# Shaping a minibinder against a hemerythrin domain protein

The target is a hemerythrin HHE cation binding domain-containing protein from Oxalobacteraceae.

Target sequence: MASIHHPNARRPRDAFAESPIKTLRRDHDLIRKLADKYLNGHSLDVRRQAAIQLVQAIHTHSRLEEAVFYPGVRKIEPNLVAHFEEEHLNVDDMLAALQGMHIDERRADMLMRDMIQSTLAHIREEEEELFPMLELAQLDLSAVALEMQVFEANLVHMQAQFGKLGVRH

Starting binder sequence: RKKKSASEIAEEFADILSEYFPISDDFDKALSDMAEALEKNKGSLEGYKEAKKRAKKYYRKHGLSETDFQLFKMFVWQMYVFINRR

Structure prediction before any mutation:
């Protein structure tokens, strides 16, 4: 029951909410771009930065889907959503394992490549199987869209606060 | 230069986290339990998985919403990231 609302972070609940599918496609495009930077990076510095950004982007994106999107659309295709949630568990384990590794190790590079392959396959399945079903069902996603904006605003605010704590020099 | 301990990080995170969740009588203990899991295992994957289990226990006990739980998991992830950074 307790909803997390910042009094100063409230957004309008009206027609300015971006559609959920557009939001998720934007996240998917960023993930693909960062994966490409990692796979095609010519230097360790480029690959290291891409890996850090990619791991964080995937983790954040998965939380948004699990918090708001999947619950909001589950009734249309509950078995497909459950399948995607299982894929999230596998990817989450890989992200956590990568977080504890030095990226210049062969073992870390192998796991990064496995994680990228799994993630790209997962988002392709969402775009090819789930999104068209939502569009065909003519499901009113306006409440989901608003809840996603609120969750994203809370994440951005939290990440800014964590950034203040993360300076360790 | 000395890394912050998990308990020091948990104290700083408690201030941030309290802005997002109702404070319960056992809130500080729950954060301390999660930080203990991370500190005992020095930022290992095992410690992170244990901290997530303790976060899920807190979520179930207090009936938090799914959005609250996912934000709480984001806090656990950020603590894990902090412990593993230089």
């Amino acid at each position: 029951m307790a909803s997390i609302h910042h009094p100063n972070a409230r957004r309008p609940r009206d027609a300015f909410a971006e559609s959920p599918i557009k939001t998720l496609r934007r996240d998917h495009d960023l993930i693909r771009k960062l994966a490409d930077k990692y796979l095609n990076g010519h230097s360790l510095d480029v690959r290291r930065q891409a890996a850090i950004q990619l791991v964080q982007a995937i983790h954040t994106h998965s939380r948004l889907e699990e918090a708001v999107f999947y619950p909001g659309v589950r009734k249309i295709e509950p078995n497909l959503v459950a399948h995607f949630e299982e894929e999230h568990l596998n990817v989450d384990d890989m992200l956590a394992a990568l977080q504890g590794m030095h990226i210049d190790e062969r073992r870390a590079d192998m796991l990064m490549r496995d994680m990228i392959q799994s993630t790209l396959a997962h988002i392709r399945e969402e775009e090819e199987e789930l999104f068209p079903m939502l569009e065909l069902a003519q499901l009113d996603l306006s409440a989901v869209a608003l809840e996603m904006q609120v969750f994203e605003a809370n994440l951005v605010h939290m990440q800014a606060q964590f950034g203040k704590l993360g300076v360790r020099h | 230069r000395k890394k912050k301990s998990a308990s020091e990080i948990a104290e700083e995170f408690a201030d941030i986290l309290s802005e997002y969740f109702p404070i319960s009588d056992d809130f500080d203990k729950a954060l301390s339990d999660m930080a203990e899991a991370l500190e005992k295992n020095k930022g290992s994957l095992e410690g992170y998985k244990e901290a997530k289990k303790r976060a899920k226990k807190y979520y179930r006990k207090h009936g938090l919403s799914e959005t609250d739980f996912q934000l709480f998991k984001m806090f656990v992830w950020q603590m894990y990231v902090f412990i593993n950074r230089r």

All structures and binding outcomes described here are computed predictions, not measurements.

## The fourth helix and its surroundings

The first design changes binder glutamate 66 to aspartate, threonine 67 to isoleucine and lysine 73 to proline, and is predicted to reduce binding greatly. Originally, these residues meet target Ala67 and Phe151, and Lys73 forms a salt bridge with target Glu66. Afterwards, the binder cannot be placed reliably. A helix-breaking proline is a plausible cause, though it is not tested alone. The starting design is retained.

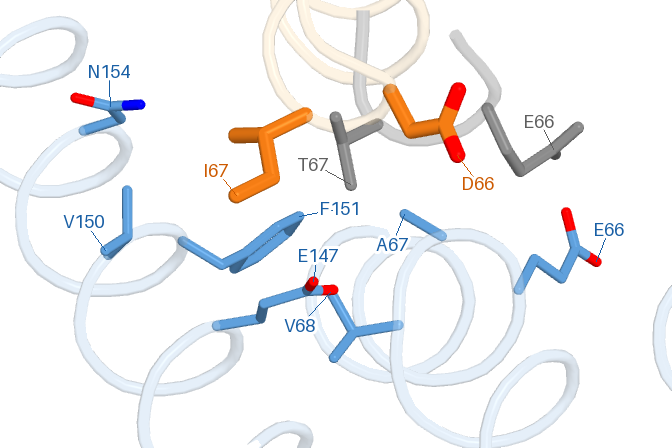
Threonine 67 to isoleucine and glutamate 66 to aspartate near target Ala67 and Phe151, with old side chains gray, new ones orange and target residues blue. Only one of the repeated predictions is pictured each time, with dashes for its possible hydrogen bonds; the text follows the consensus of the predictions, so the two can differ.

After changing methionine 74 to leucine, the binder is expected to match the starting affinity. Methionine reaches target His59, Thr60, Leu155 and Met158, whereas the shorter leucine keeps only Leu155. The wider reach appears dispensable here, but without a gain, methionine stays.

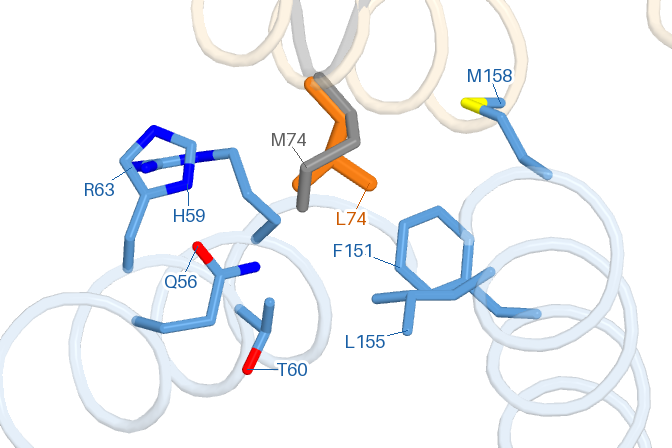
Methionine 74 to leucine near target His59, Leu155 and Met158.

Changing phenylalanine 21 to tyrosine, leucine 45 to valine and glutamine 78 to histidine has a neutral influence on predicted binding. Position 21 makes no lasting contact in either form, Val45 still meets target Ala96 and Ala97, and His78 still meets target Phe162. These unchanged partners fit the outcome, and the combination is set aside.

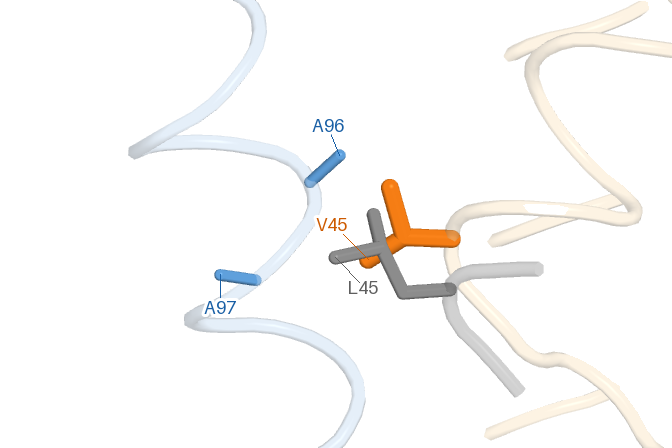
Leucine 45 to valine beside target Ala96 and Ala97.

## The edges of the interface

The change of lysine 4 to arginine is modelled as neutral for binding and is not kept. This loop lysine lies near the similarly charged target Arg168. Arginine preserves the positive charge and only grazes target Leu165 and Arg168.

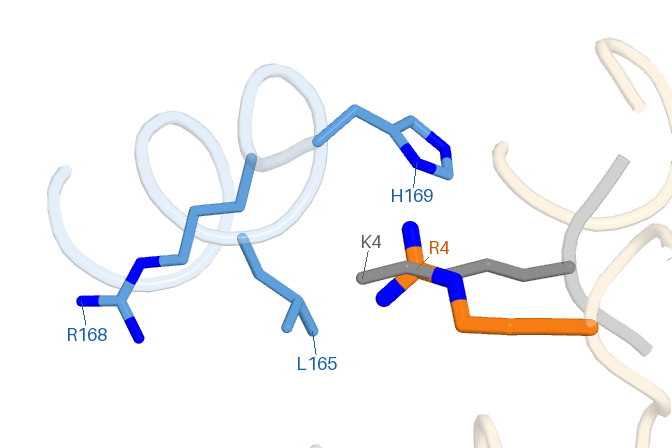
Lysine 4 to arginine near target Leu165, Arg168 and His169.

The next design changes lysine 4 to histidine, tyrosine 80 to phenylalanine and phenylalanine 82 to leucine, with essentially no predicted effect on binding. His4 gains a hydrogen bond to target His169. However, Phe80 lacks the hydroxyl that bonded to the backbone of target Ala96, and Leu82 loses touch with target Leu165. Gains and losses may cancel, and the starting design stands.

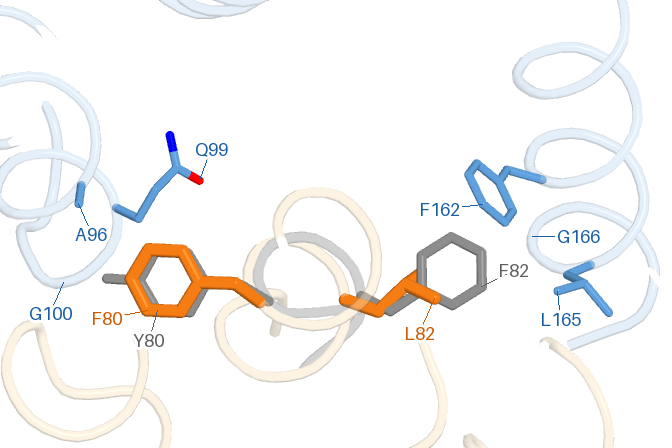
Tyrosine 80 to phenylalanine and phenylalanine 82 to leucine near target Ala96, Gln99 and Leu165.

After changing phenylalanine 21 to leucine, glutamate 66 to leucine and asparagine 84 to arginine, the binder shows about the same computed affinity. Position 21 remains out of steady contact, while position 66 trades target Ala67 for Pro71. The long Arg84 hydrogen-bonds to the backbone of target Gly100, a residue that asparagine only brushed. These changes are also left behind.

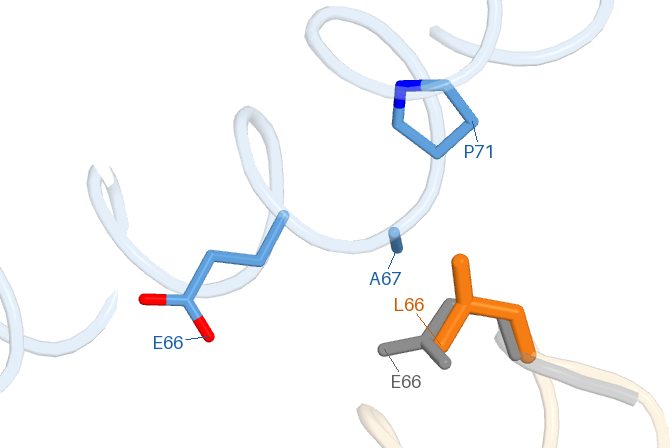
Binder glutamate 66 to leucine near target Ala67 and Pro71.

## The hydrophobic patch and target Asp93

Changing lysine 52 to arginine, leucine 71 to phenylalanine and glutamine 78 to histidine is predicted to favor binding, giving a new best design so far. Where lysine had no stable partner, Arg52 lies against target Leu89 and forms a salt bridge with target Asp93, as binder Lys49 now does too. Phe71 sets a broad ring against target Phe151, Asn154 and Met158, giving up leucine's contact with Leu155, and His78 stays on target Phe162. Both charge pairing and aromatic packing could help, but their contributions cannot be separated. All three changes carry forward.

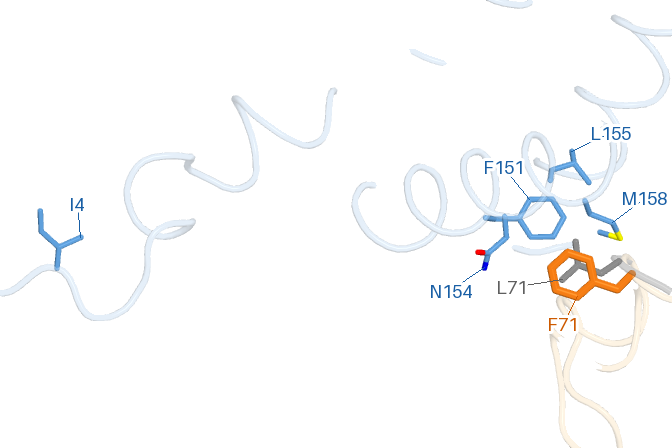
Leucine 71 to phenylalanine among target Phe151, Asn154, Leu155 and Met158.

A design changing arginine 52 to valine, glutamate 66 to tyrosine and histidine 78 to isoleucine is modelled as strongly destabilizing for binding and is dropped. The short, uncharged Val52 loses target Leu89 and Asp93. Tyr66 leaves target Ala67 and Pro71 for the target's own Glu66, while Ile78 still touches target Phe162. The missing salt bridge may contribute, although any of the changes could be costly.

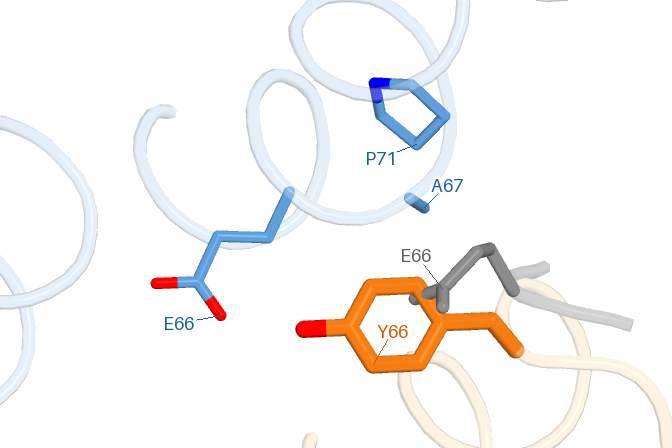
Binder glutamate 66 to tyrosine near target Glu66, Ala67 and Pro71.

## Polar positions along the fourth helix

Changing only glutamate 66 to isoleucine is predicted to reduce binding, so glutamate remains. Isoleucine keeps target Ala67 but loses Pro71. That loss alone is an uncertain explanation, since the starting glutamate also lacked this contact. Branching next to the backbone may suit this helical site poorly, which would fit the earlier tolerance of leucine in combination.

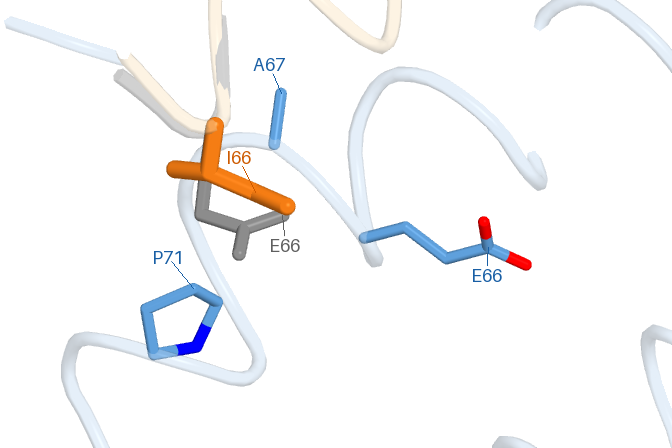
Binder glutamate 66 to isoleucine near target Ala67 and Pro71.

After changing glutamine 70 to histidine, the binder is expected to lose affinity relative to the best design so far. Glutamine hydrogen-bonds to target Arg63 and Glu66 and rests against Ala67 and Phe151. Histidine retains target Glu66 and Ala67 but loses the others, suggesting that its rigid ring cannot reproduce the amide's geometry. Glutamine is kept.

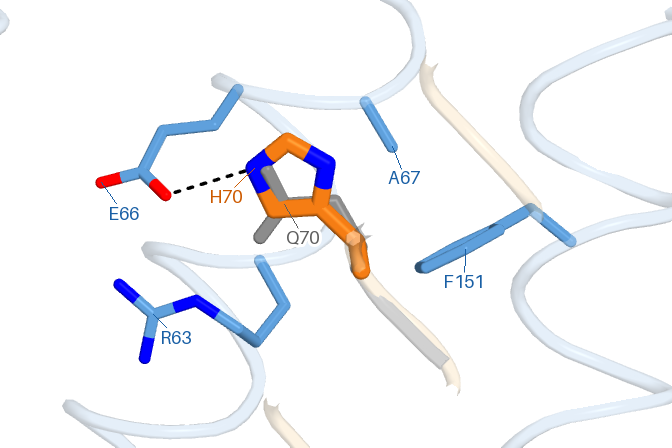
Glutamine 70 to histidine among target Arg63, Glu66 and Phe151.

Changing tyrosine 80 to histidine favors predicted binding, and this becomes the best design so far. Both rings hydrogen-bond to the backbone of target Ala96 and lie against Ala96 and Gln99. Farther away, binder Tyr20 gains a hydrogen bond to target Gln161. A smaller polar ring may fit more comfortably, but the local contacts do not explain the gain.

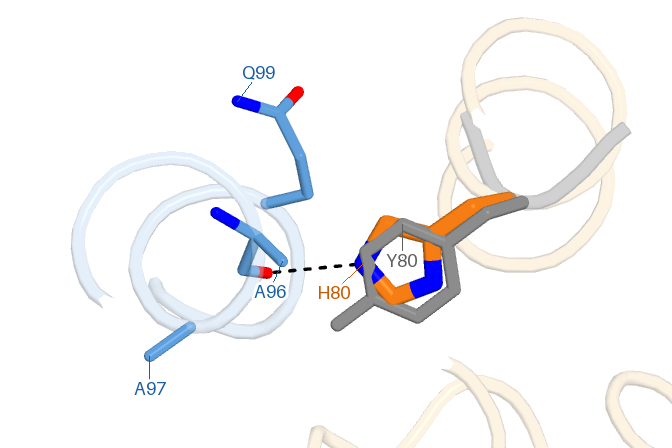
Tyrosine 80 to histidine beside target Ala96, Ala97 and Gln99.

With His80 in place, changing glutamine 70 to asparagine is computed to be neutral for binding. The shorter amide loses its hydrogen bond to target Glu66, yet still bonds to Arg63 and touches Phe151. Histidine lost both of these, so they may be the more important contacts. Glutamine again stays.

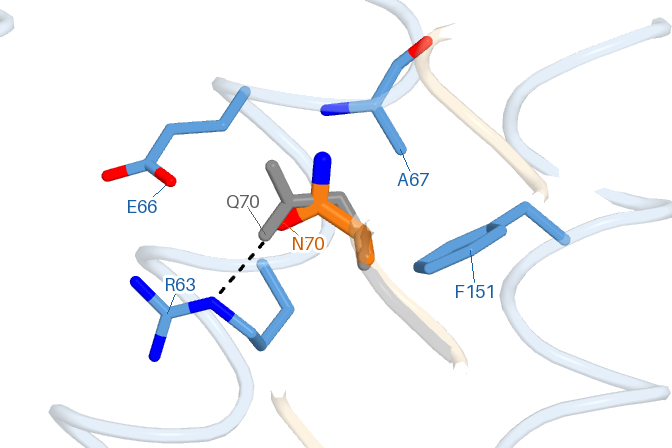
Glutamine 70 to asparagine among target Arg63, Glu66 and Phe151.

## The flanking helices and the rim near target Ala67

The next design changes tyrosine 20 to phenylalanine and is predicted to leave binding about the same. Removing the hydroxyl costs hydrogen bonds to target His157 and Gln161, but the ring contacts target His6, Asn154, His157 and Met158. Packing appears sufficient here, though the change is not adopted.

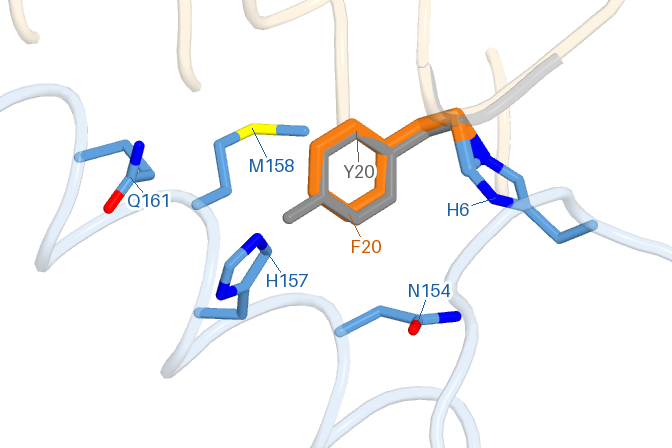
Tyrosine 20 to phenylalanine near target His157, Met158 and Gln161.

After changing threonine 67 to valine, the binder has a modelled affinity on par with the best design so far. These similarly shaped side chains both meet target Phe151, suggesting that the hydroxyl adds little. Threonine is retained.

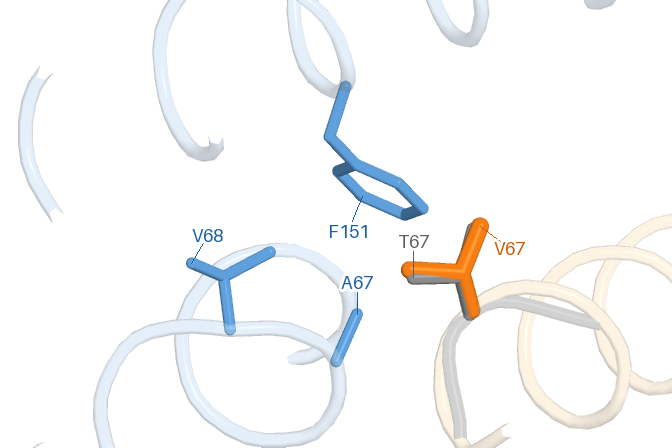
Threonine 67 to valine near target Ala67, Val68 and Phe151.

Changing tyrosine 48 to phenylalanine, lysine 49 to leucine and glutamate 66 to leucine strongly disfavors predicted binding, and none is kept. Phe48 still touches target Ala96, but Leu49 cannot form the salt bridge to target Asp93, and Leu66 keeps target Pro71 while losing Ala67. The binder also shifts position, and its Tyr20 loses its hydrogen bonds to the target. Since Leu66 was tolerated in another combination, the lost charge at position 49 is a plausible but unproven cause.

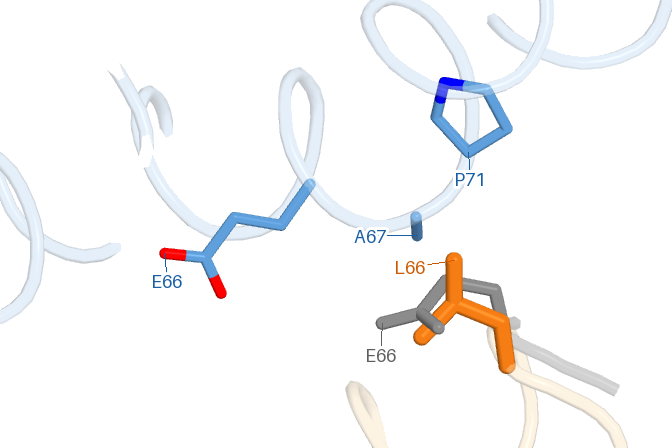
Binder glutamate 66 to leucine beside target Glu66, Ala67 and Pro71.

## The interface as a whole

The best design overall changes lysine 52 to arginine, leucine 71 to phenylalanine, glutamine 78 to histidine and tyrosine 80 to histidine. It is predicted to bind far better than the starting design, with a confidently modelled interface.

Final binder sequence: RKKKSASEIAEEFADILSEYFPISDDFDKALSDMAEALEKNKGSLEGYKEARKRAKKYYRKHGLSETDFQFFKMFVWHMHVFINRR

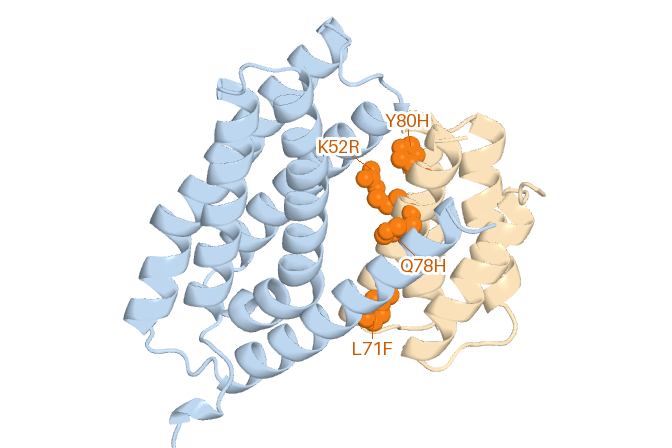
The final complex, with the target pale blue, the binder pale orange and side chains that differ from the start as orange spheres.

The predictions favor a fourth helix that presents large hydrophobic side chains: Phe71 to target Phe151 and Met158, methionine or leucine at 74 to target Leu155, and Trp77, never varied, to target Val55, His59 and Leu95. Around them, they favor an amide at binder position 70 facing target Arg63, and histidine at 80 facing the backbone of target Ala96.

On one flank, binder Phe13 and Ile16 cover target Phe162 and Leu165, and position 20 accepts tyrosine or phenylalanine. On the other, positive side chains at binder positions 49 and 52 appear to suit target Asp93, although that evidence comes from combined changes. The predictions argue against isoleucine at binder position 66 and histidine at 70 and, less certainly, against proline within the fourth helix or removing either positive charge beside target Asp93.